# Editing a nanobody against a Fic-like C-terminal domain protein

The target is the filamentation induced by cAMP protein Fic-like C-terminal domain-containing protein from Gammaproteobacteria.

Target sequence, possibly a single domain: MTFPSSQVVTPQVTPQVTPQVGELVKVLDKEMNRQEMQDKLNLSDREHFRLNYLKPALDLELVEMTIPDKPNSSLQKYRLTVLGKQLRSKL

Starting nanobody and first reference, numbered sequentially: QVQLVESGGGLVQAGGSLRLSCAASGSISKYLILGWYRQAPGKQRELVAAIINGGIIVYADSVKGRFTLSRDNAKNTVYLQMNSLKPEDTAVYYCNVKGSSSYWGQGTQVTVSS

Co-folded model of the target and the binder:
């Protein structure tokens, strides 16, 4: 961020949902586990997916866990929140 | 790190209007998502409206066409104009900002009498 520079190079004062999070929101049309989401996005690297797709989407409450009480459950799945569904309708 | 204070709630007859304001103690431009949720007694908190990426505005289906979300970055304030109010809109309305963390106001009561 460059304070005195409000020119073309620094027009983004407002943070944005990244293209990666947007792609996750687009594909998550049902409850999916981690592997299903990665397969839909054609991503093989679990940590890359977690850090750049899943965690940001969870932090923004665009995506939610189906079993929030047991975050490490082998049965864990993910789905769009209402906010996430509304965002998808605009993408 | 940011405090949110809602105002503008109250009692109004069905068909009436209210304008809610959410004043932030600091800059709102650093948050990705700014919005309003509401919670009626015995129900889960639900989305009302949100601004995403500083420009994408979304609404719950139940309020589309009746509610308008806006903001004033210079005043660090988010507004919700609520027209054609129905008894079903009765709830506590909460302002919310989301980024790396999520912050909530304490809420303002809106009561719509029939």
């Amino acid at each position: 961020m460059t304070f005195p520079s409000s020119q073309v190079v620094t027009p983004q004062v407002t943070p944005q949902v990244t293209p990666q999070v947007g792609e996750l929101v687009k594909v998550l049309d049902k409850e999916m586990n981690r592997q299903e989401m990665q397969d839909k996005l054609n991503l093989s690297d679990r940590e890359h997916f977690r850090l750049n797709y899943l965690k940001p989407a969870l932090d923004l409450e665009l995506v939610e866990m189906t079993i929030p009480d047991k975050p490490n459950s082998s049965l864990q799945k993910y789905r769009l929140t209402v906010l996430g569904k509304q965002l998808r309708s605009k993408l | 790190q940011v405090q949110l204070v809602e105002s503008g709630g109250g009692l109004v007859q069905a068909g009436g209007s209210l304008r809610l304001s959410c004043a932030a103690s600091g800059s709102i431009s650093k948050y990705l998502i700014l919005g309003w949720y509401r919670q009626a007694p015995g129900k889960q908190r639900e989305l009302v409206a949100a601004i995403i990426n500083g420009g994408i505005i979304v609404y719950a289906d139940s309020v589309k066409g009746r509610f308008t979300l806006s903001r004033d970055n210079a005043k660090n304030t988010v507004y919700l104009q609520m027209n054609s109010l129905k008894p079903e809109d009765t709830a506590v309305y909460y302002c919310n900002v989301k980024g790396s963390s999520s912050y909530w106001g304490q809420g303002t009561q809106v009561t719509v009498s029939s």

All structures and binding outcomes here are computed predictions, and none has been measured.

## 1. Is I52R+G99L predicted to improve binding, or is it a liability?

It is a severe liability, leaving no reliable bound structure. In the reference, the binder's Ile52 in CDR2 rests against the target's Leu83 and Leu87, while Gly99 in CDR3 grazes target Asp59 and Leu60. A charge beside the leucines or added bulk at position 99 could be responsible, but the two edits cannot be separated here.

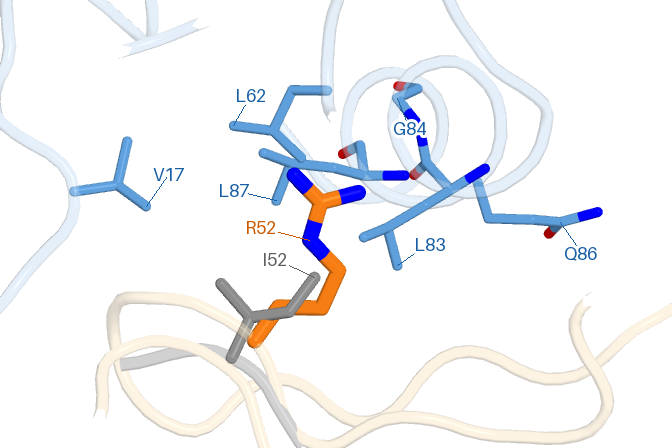
I52R laid onto the reference pose near target Leu83 and Leu87, with the old side chain gray, the new one orange and target residues blue. Here and below, any dashes link polar atoms that lie close in one sampled model; the text counts only contacts that most of the models share.

## 2. What is Y31F+I56H likely to do to binding?

Likely very little, so the reference stays. In CDR1, Phe31 brushes the target's Pro15 just as Tyr31 does. In CDR2, His56 gives up the isoleucine's packing against target Leu87 and Lys90. Some other contacts fade, but the binder's Asn53 reaches Leu87 and the backbone of its Gly54 hydrogen-bonds to target Thr14, which may compensate.

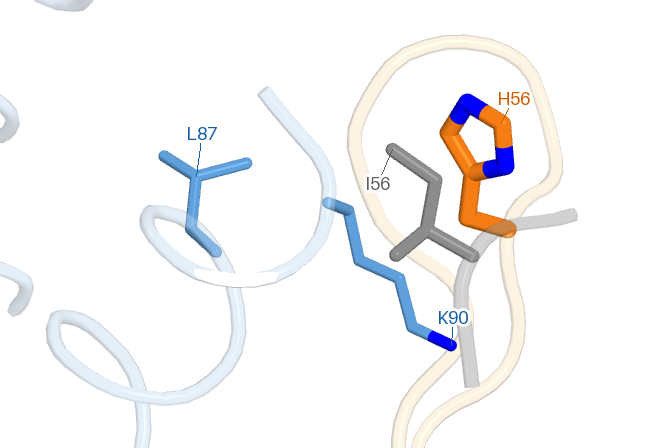
I56H beside target Leu87 and Lys90.

## 3. What does Y59F do to the modelled interaction with the target?

It tightens the interaction, and this mutant becomes the reference. Position 59 in CDR2 hydrogen-bonds to the target's Gln86 through its backbone, so the bond survives removal of the tyrosine hydroxyl. The binder's Ile57 also gains a backbone hydrogen bond to target Lys90. The benefit may be indirect, with this strand settling better against the target helix.

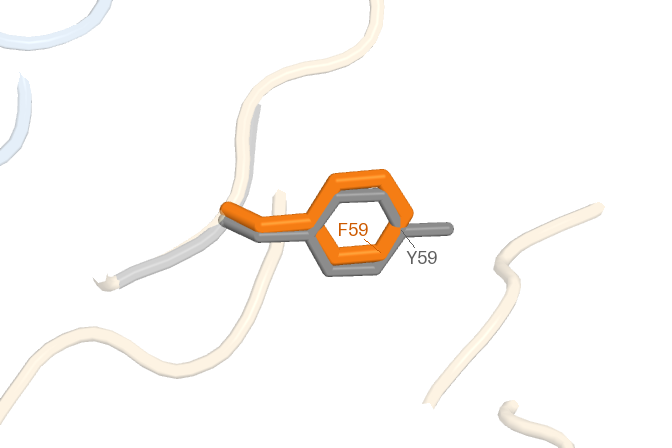
Y59F, with no target residue close enough to be drawn.

## 4. Where does the S100G mutant land relative to the reference in predicted binding?

On par, and the edit is not kept. Ser100 in CDR3 has no lasting contact with the target, and glycine only skims target Asp59. The binder's Lys98 loses its packing against target Leu83 at no evident cost. The serine side chain seems to contribute little.

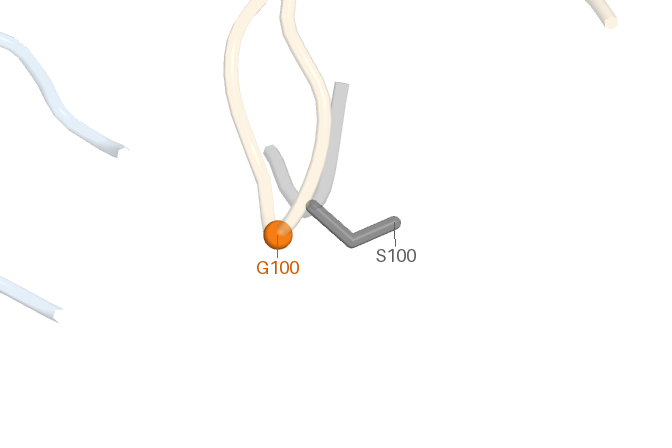
S100G, with no target residue near enough to show.

## 5. Is A50T+F59G expected to improve binding, or is it a liability?

It is a liability. In CDR2, Thr50 packs against the target's Leu83, which alanine only grazes, but Gly59 loses the backbone hydrogen bond to target Gln86. Glycine's flexibility may unsettle the strand that presents this bond, although the threonine could share the blame.

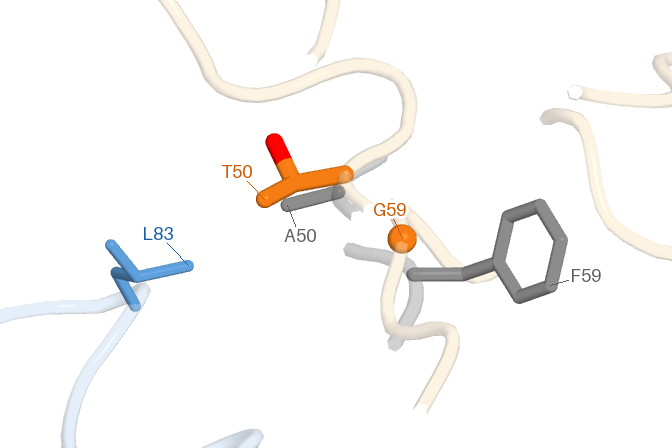
A50T+F59G, shown with target Leu83.

## 6. What is K98R likely to do to binding?

Likely diminish it. Lys98 in CDR3 lies against the target's Leu60, Glu61 and Leu83 and forms a salt bridge with Glu61. Arginine keeps the bridge and adds a hydrogen bond to the Leu60 backbone, yet no longer packs on Leu83. Since that contact is dispensable in the S100G mutant, its loss is an incomplete explanation. The broad guanidinium group may simply fit less well than lysine's small amine.

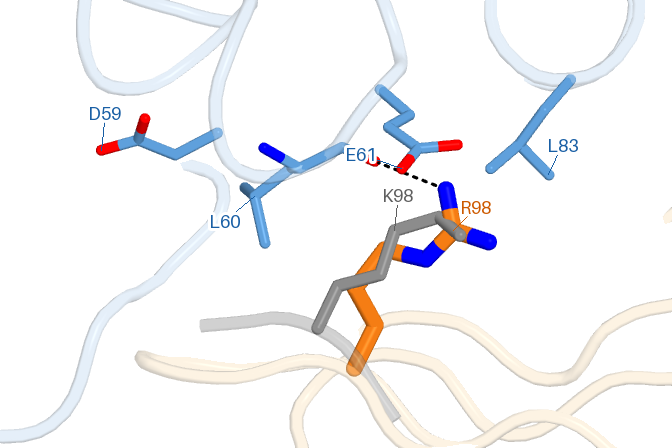
K98R among target Asp59, Leu60, Glu61 and Leu83.

## 7. What does G54N+K98Q do to the predicted interaction?

It loosens the interaction drastically, and no dependable complex emerges. Uncharged glutamine cannot reproduce the salt bridge from Lys98 to the target's Glu61. Gly54 has no regular target contact, but replacing it could strain the CDR2 turn. Either edit might account for the loss.

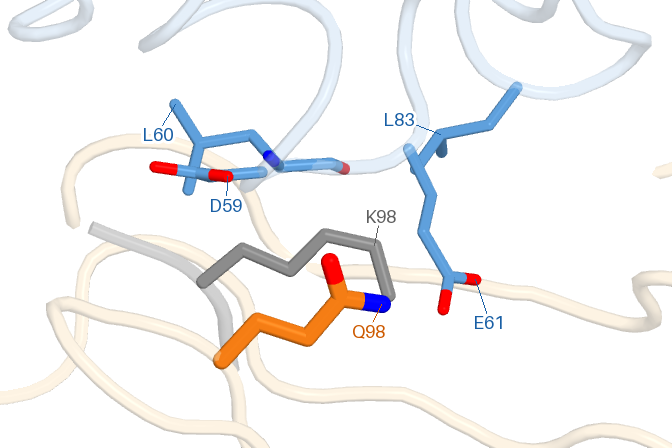
K98Q near target Asp59, Leu60, Glu61 and Leu83.

## 8. Where does the S102N mutant land against the reference in computed binding?

On par, so the reference is unchanged. Ser102 in CDR3 just reaches the target's Glu61, whereas the longer asparagine hydrogen-bonds to the backbone of target Asp59. Meanwhile, the bond from the binder's Ile57 to target Lys90 disappears. A new hydrogen bond need not bring a net gain.

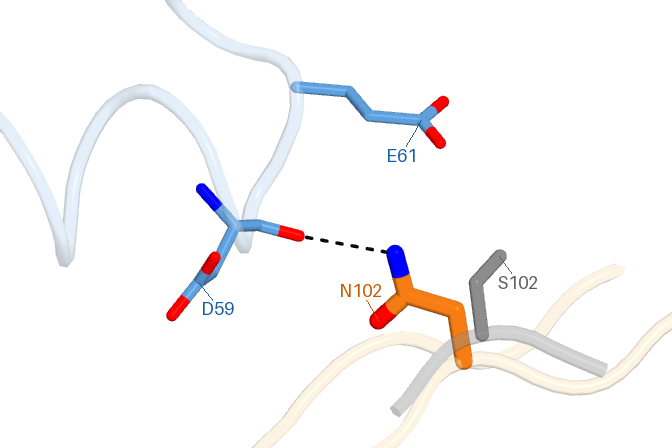
S102N beside target Asp59 and Glu61.

## 9. Is N53A predicted to improve binding, or is it a liability?

Neither; it is neutral and is left behind. Asn53 in CDR2 packs against the target's Gln16 and Val17 and hydrogen-bonds to the Val17 backbone. Alanine retains only the Gln16 contact. The bond may be worth little because water can satisfy the same polar groups.

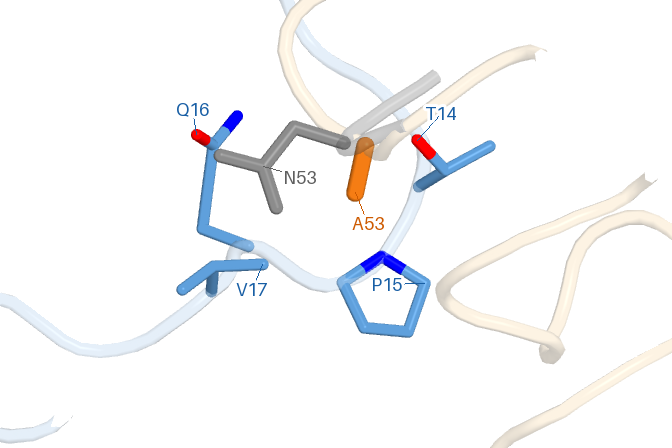
N53A near target Gln16 and Val17, with the old binder laid onto the new pose.

## 10. What is G99S+S102N likely to do to binding?

Likely enhance it, and both edits enter the reference. Ser99 touches the target's Asp59 and Leu60 as lightly as glycine does. Asn102 now hydrogen-bonds to target Glu61 as well as to the Asp59 backbone. Because S102N alone is neutral on the same reference, G99S makes the difference, whether by itself or in partnership. Serine restricts the backbone more than glycine and may steady CDR3 without adding much bulk.

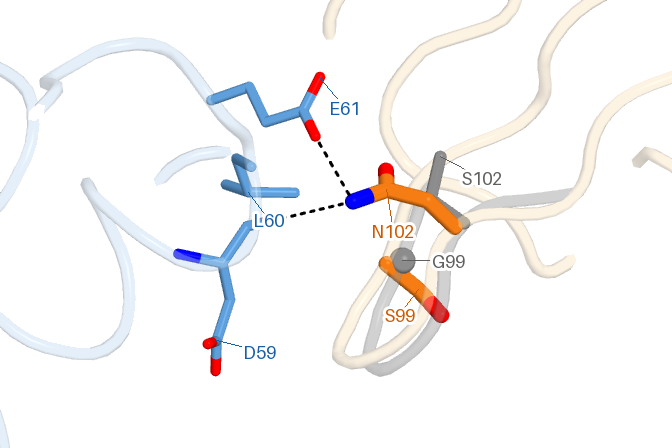
G99S+S102N next to target Asp59, Leu60 and Glu61.

## 11. What does L32N+I52Y do to the modelled interaction?

It loosens the interaction greatly. Leu32 in CDR1 nestles against the target's Pro15, Gln16 and Leu60, but polar asparagine holds only Leu60. Tyr52 keeps the isoleucine's contact with target Leu87 and extends to Val17, while the binder's Asn53 loses its hold on Val17. The hydrogen bond from framework Asp61 to target Gln86 also goes. Poorer hydrophobic packing at 32 and crowding at 52 are both plausible causes.

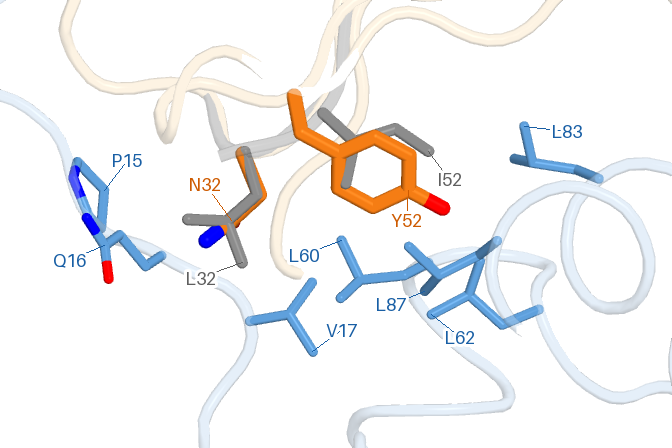
L32N+I52Y near target Pro15, Gln16, Val17, Leu60 and Leu87, with the old binder laid onto the new pose.

## 12. Where does the S99M mutant land relative to the reference in expected binding?

Below it. Despite its length, methionine makes no consistent target contact, giving up even the serine's light touch on target Asp59 and Leu60. The binder's Asn53 also loses its bond to target Val17, though N53A suggests that matters little. More likely, position 99 has no useful place for a long side chain.

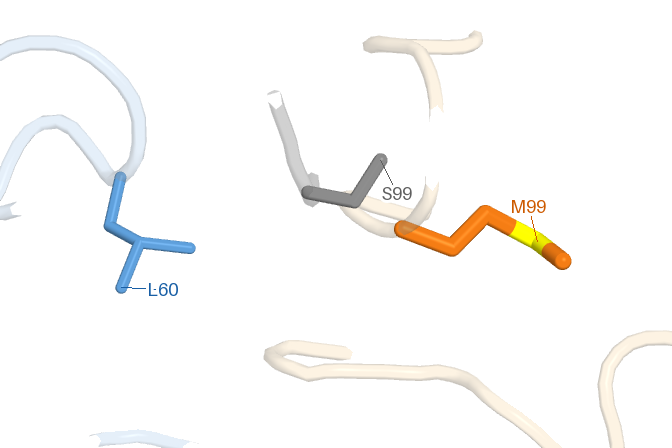
S99M near target Leu60.

## 13. Is N53W+F59W predicted to improve binding, or is it a liability?

It is a major liability, with no trustworthy binding mode. In the reference, Asn53 sits against the target's Gln16 and Val17, and the Phe59 backbone bonds to target Gln86. Tryptophan could crowd the target loop at the first site or disturb the binder strand at the second. A position that tolerates alanine, as 53 does, need not accept a large ring.

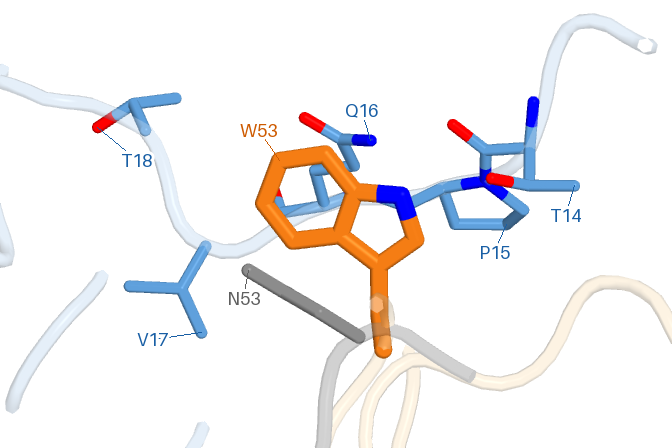
N53W laid onto the reference pose beside the target loop from Thr14 to Thr18.

## 14. What is K98Y likely to do to binding?

Likely diminish it sharply, as the mutant finds no convincing placement on the target. Tyrosine replaces a flexible, positively charged chain with a rigid, neutral ring. That rules out the salt bridge to the target's Glu61 and probably fits badly beside target Leu60 and Leu83.

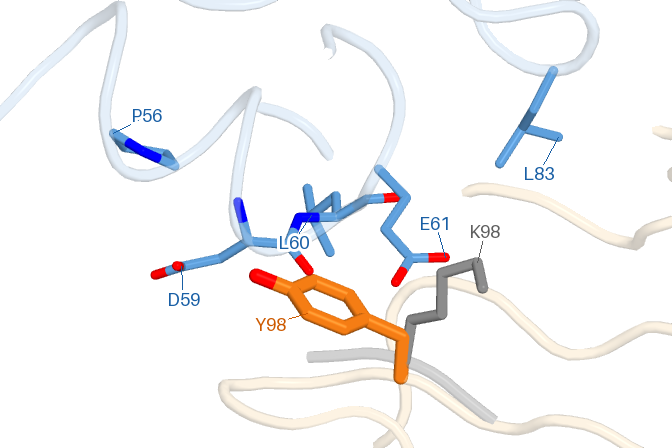
K98Y laid onto the reference pose near target Leu60, Glu61 and Leu83.

## 15. What does N102K do to the computed interaction?

Nothing notable; the interaction holds, and Asn102 stays in the reference. Lysine trades the hydrogen bonds to the target's Asp59 and Glu61 for packing against Glu61, with no salt bridge. The binder's Lys98 also slips off target Leu83. Position 102 appears tolerant of different polar side chains, and an extra positive charge earns nothing here.

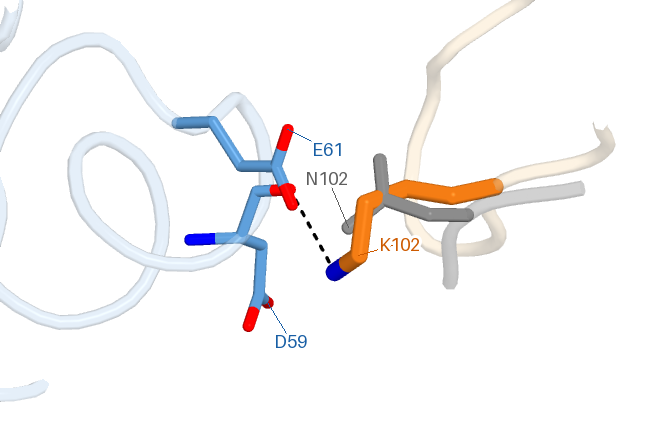
N102K beside target Asp59 and Glu61.

## 16. Where does the K98L mutant land against the reference in predicted binding?

Far below it, without a credible bound arrangement. Leucine might seem suited to the target's Leu60 and Leu83, but it offers nothing to Glu61. Together with the other replacements, this suggests that position 98 needs both a positive tip and a slender chain to deliver it.

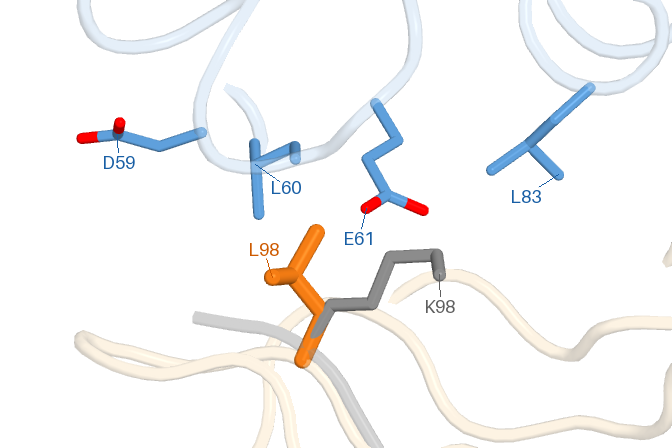
K98L laid onto the reference pose among target Asp59, Leu60, Glu61 and Leu83.

## 17. Is I33L+S99N expected to improve binding, or is it a liability?

It is a liability. Ile33 in CDR1 packs against the target's Leu60, Leu62 and Leu83, and leucine, branching farther from the backbone, misses Leu62. Asn99 still only brushes target Asp59 and Leu60. Nearby, the binder's Lys98 loses target Leu83, and Asn102 loses its bond to the Asp59 backbone. Altered shape at 33, greater size at 99 or both could be responsible.

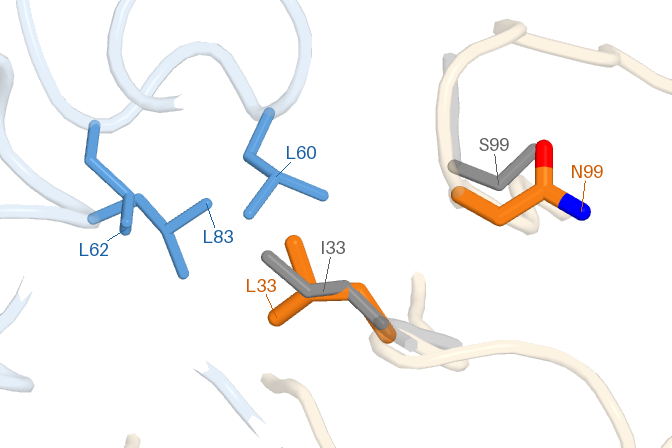
I33L+S99N, shown with target Leu60, Leu62 and Leu83.

## 18. What is F59Y+K98R likely to do to binding?

Likely diminish it a great deal. The restored Tyr59 only grazes the target's Gln86, without the backbone hydrogen bond. Arg98 again bridges to target Glu61 and bonds to the Leu60 backbone while missing Leu83, and the binder's Asn102 loses its bond to target Asp59. Both incoming residues fare worse in earlier single-edit comparisons, so their costs may accumulate.

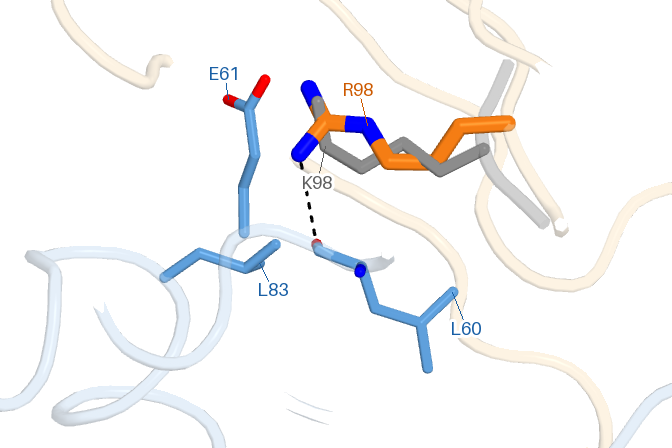
K98R beside target Leu60, Glu61 and Leu83.

## 19. What does L32V do to the predicted interaction?

It tightens the interaction markedly, and this mutant becomes the reference. Val32 keeps the leucine's packing against the target's Pro15, Gln16 and Leu60 and adds Val17. Reaching another residue with a shorter side chain suggests that the target loop can settle closer to CDR1. Unlike asparagine, valine is compact while remaining hydrophobic.

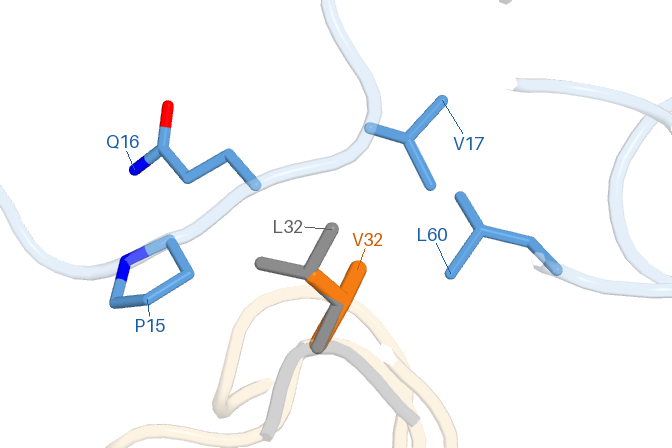
L32V against target Pro15, Gln16, Val17 and Leu60.

## What does this target want from a binder?

The best design carries L32V+Y59F+G99S+S102N. It has a confidently modelled interface and is predicted to bind far better than the starting nanobody.

Final sequence: QVQLVESGGGLVQAGGSLRLSCAASGSISKYVILGWYRQAPGKQRELVAAIINGGIIVFADSVKGRFTLSRDNAKNTVYLQMNSLKPEDTAVYYCNVKSSSNYWGQGTQVTVSS

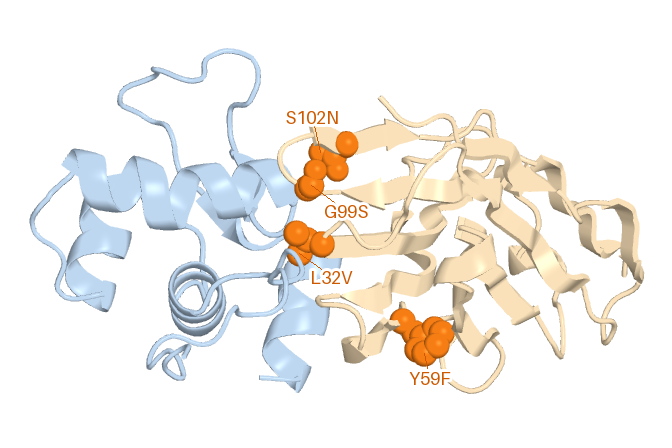
The whole final complex, with the target pale blue, the binder pale orange and side chains that differ from the start as orange spheres.

The predictions favor aliphatic side chains over the target's hydrophobic surface. The binder's Val32 fits between the target's Pro15–Val17 loop and Leu60, and Ile33 covers Leu60 and Leu83. Along the target helix, framework Leu47 meets Val82 and Leu83, Ile52 and Ile56 meet Leu87, and Val58 meets Gln86 and Lys90. Of these binder positions, only 32 is tested by a single edit.

The clearest preference is for lysine at binder position 98, pairing with target Glu61. Even arginine is a poorer substitute. Next door, the predictions favor a small serine at 99, adopted together with Asn102. They also favor phenylalanine at 59, whose backbone joins the binder's Asp61 and Lys64 in hydrogen-bonding to target Gln86.

Binder positions 53, 100 and 102 tolerate modest changes, as do 31 and 56 when edited together. The predictions argue against replacing Lys98 or enlarging Ser99. With less certainty, since the evidence comes from paired edits, they also discourage a polar residue at 32, leucine at 33, large side chains at 52 or 53, and glycine or tryptophan at 59.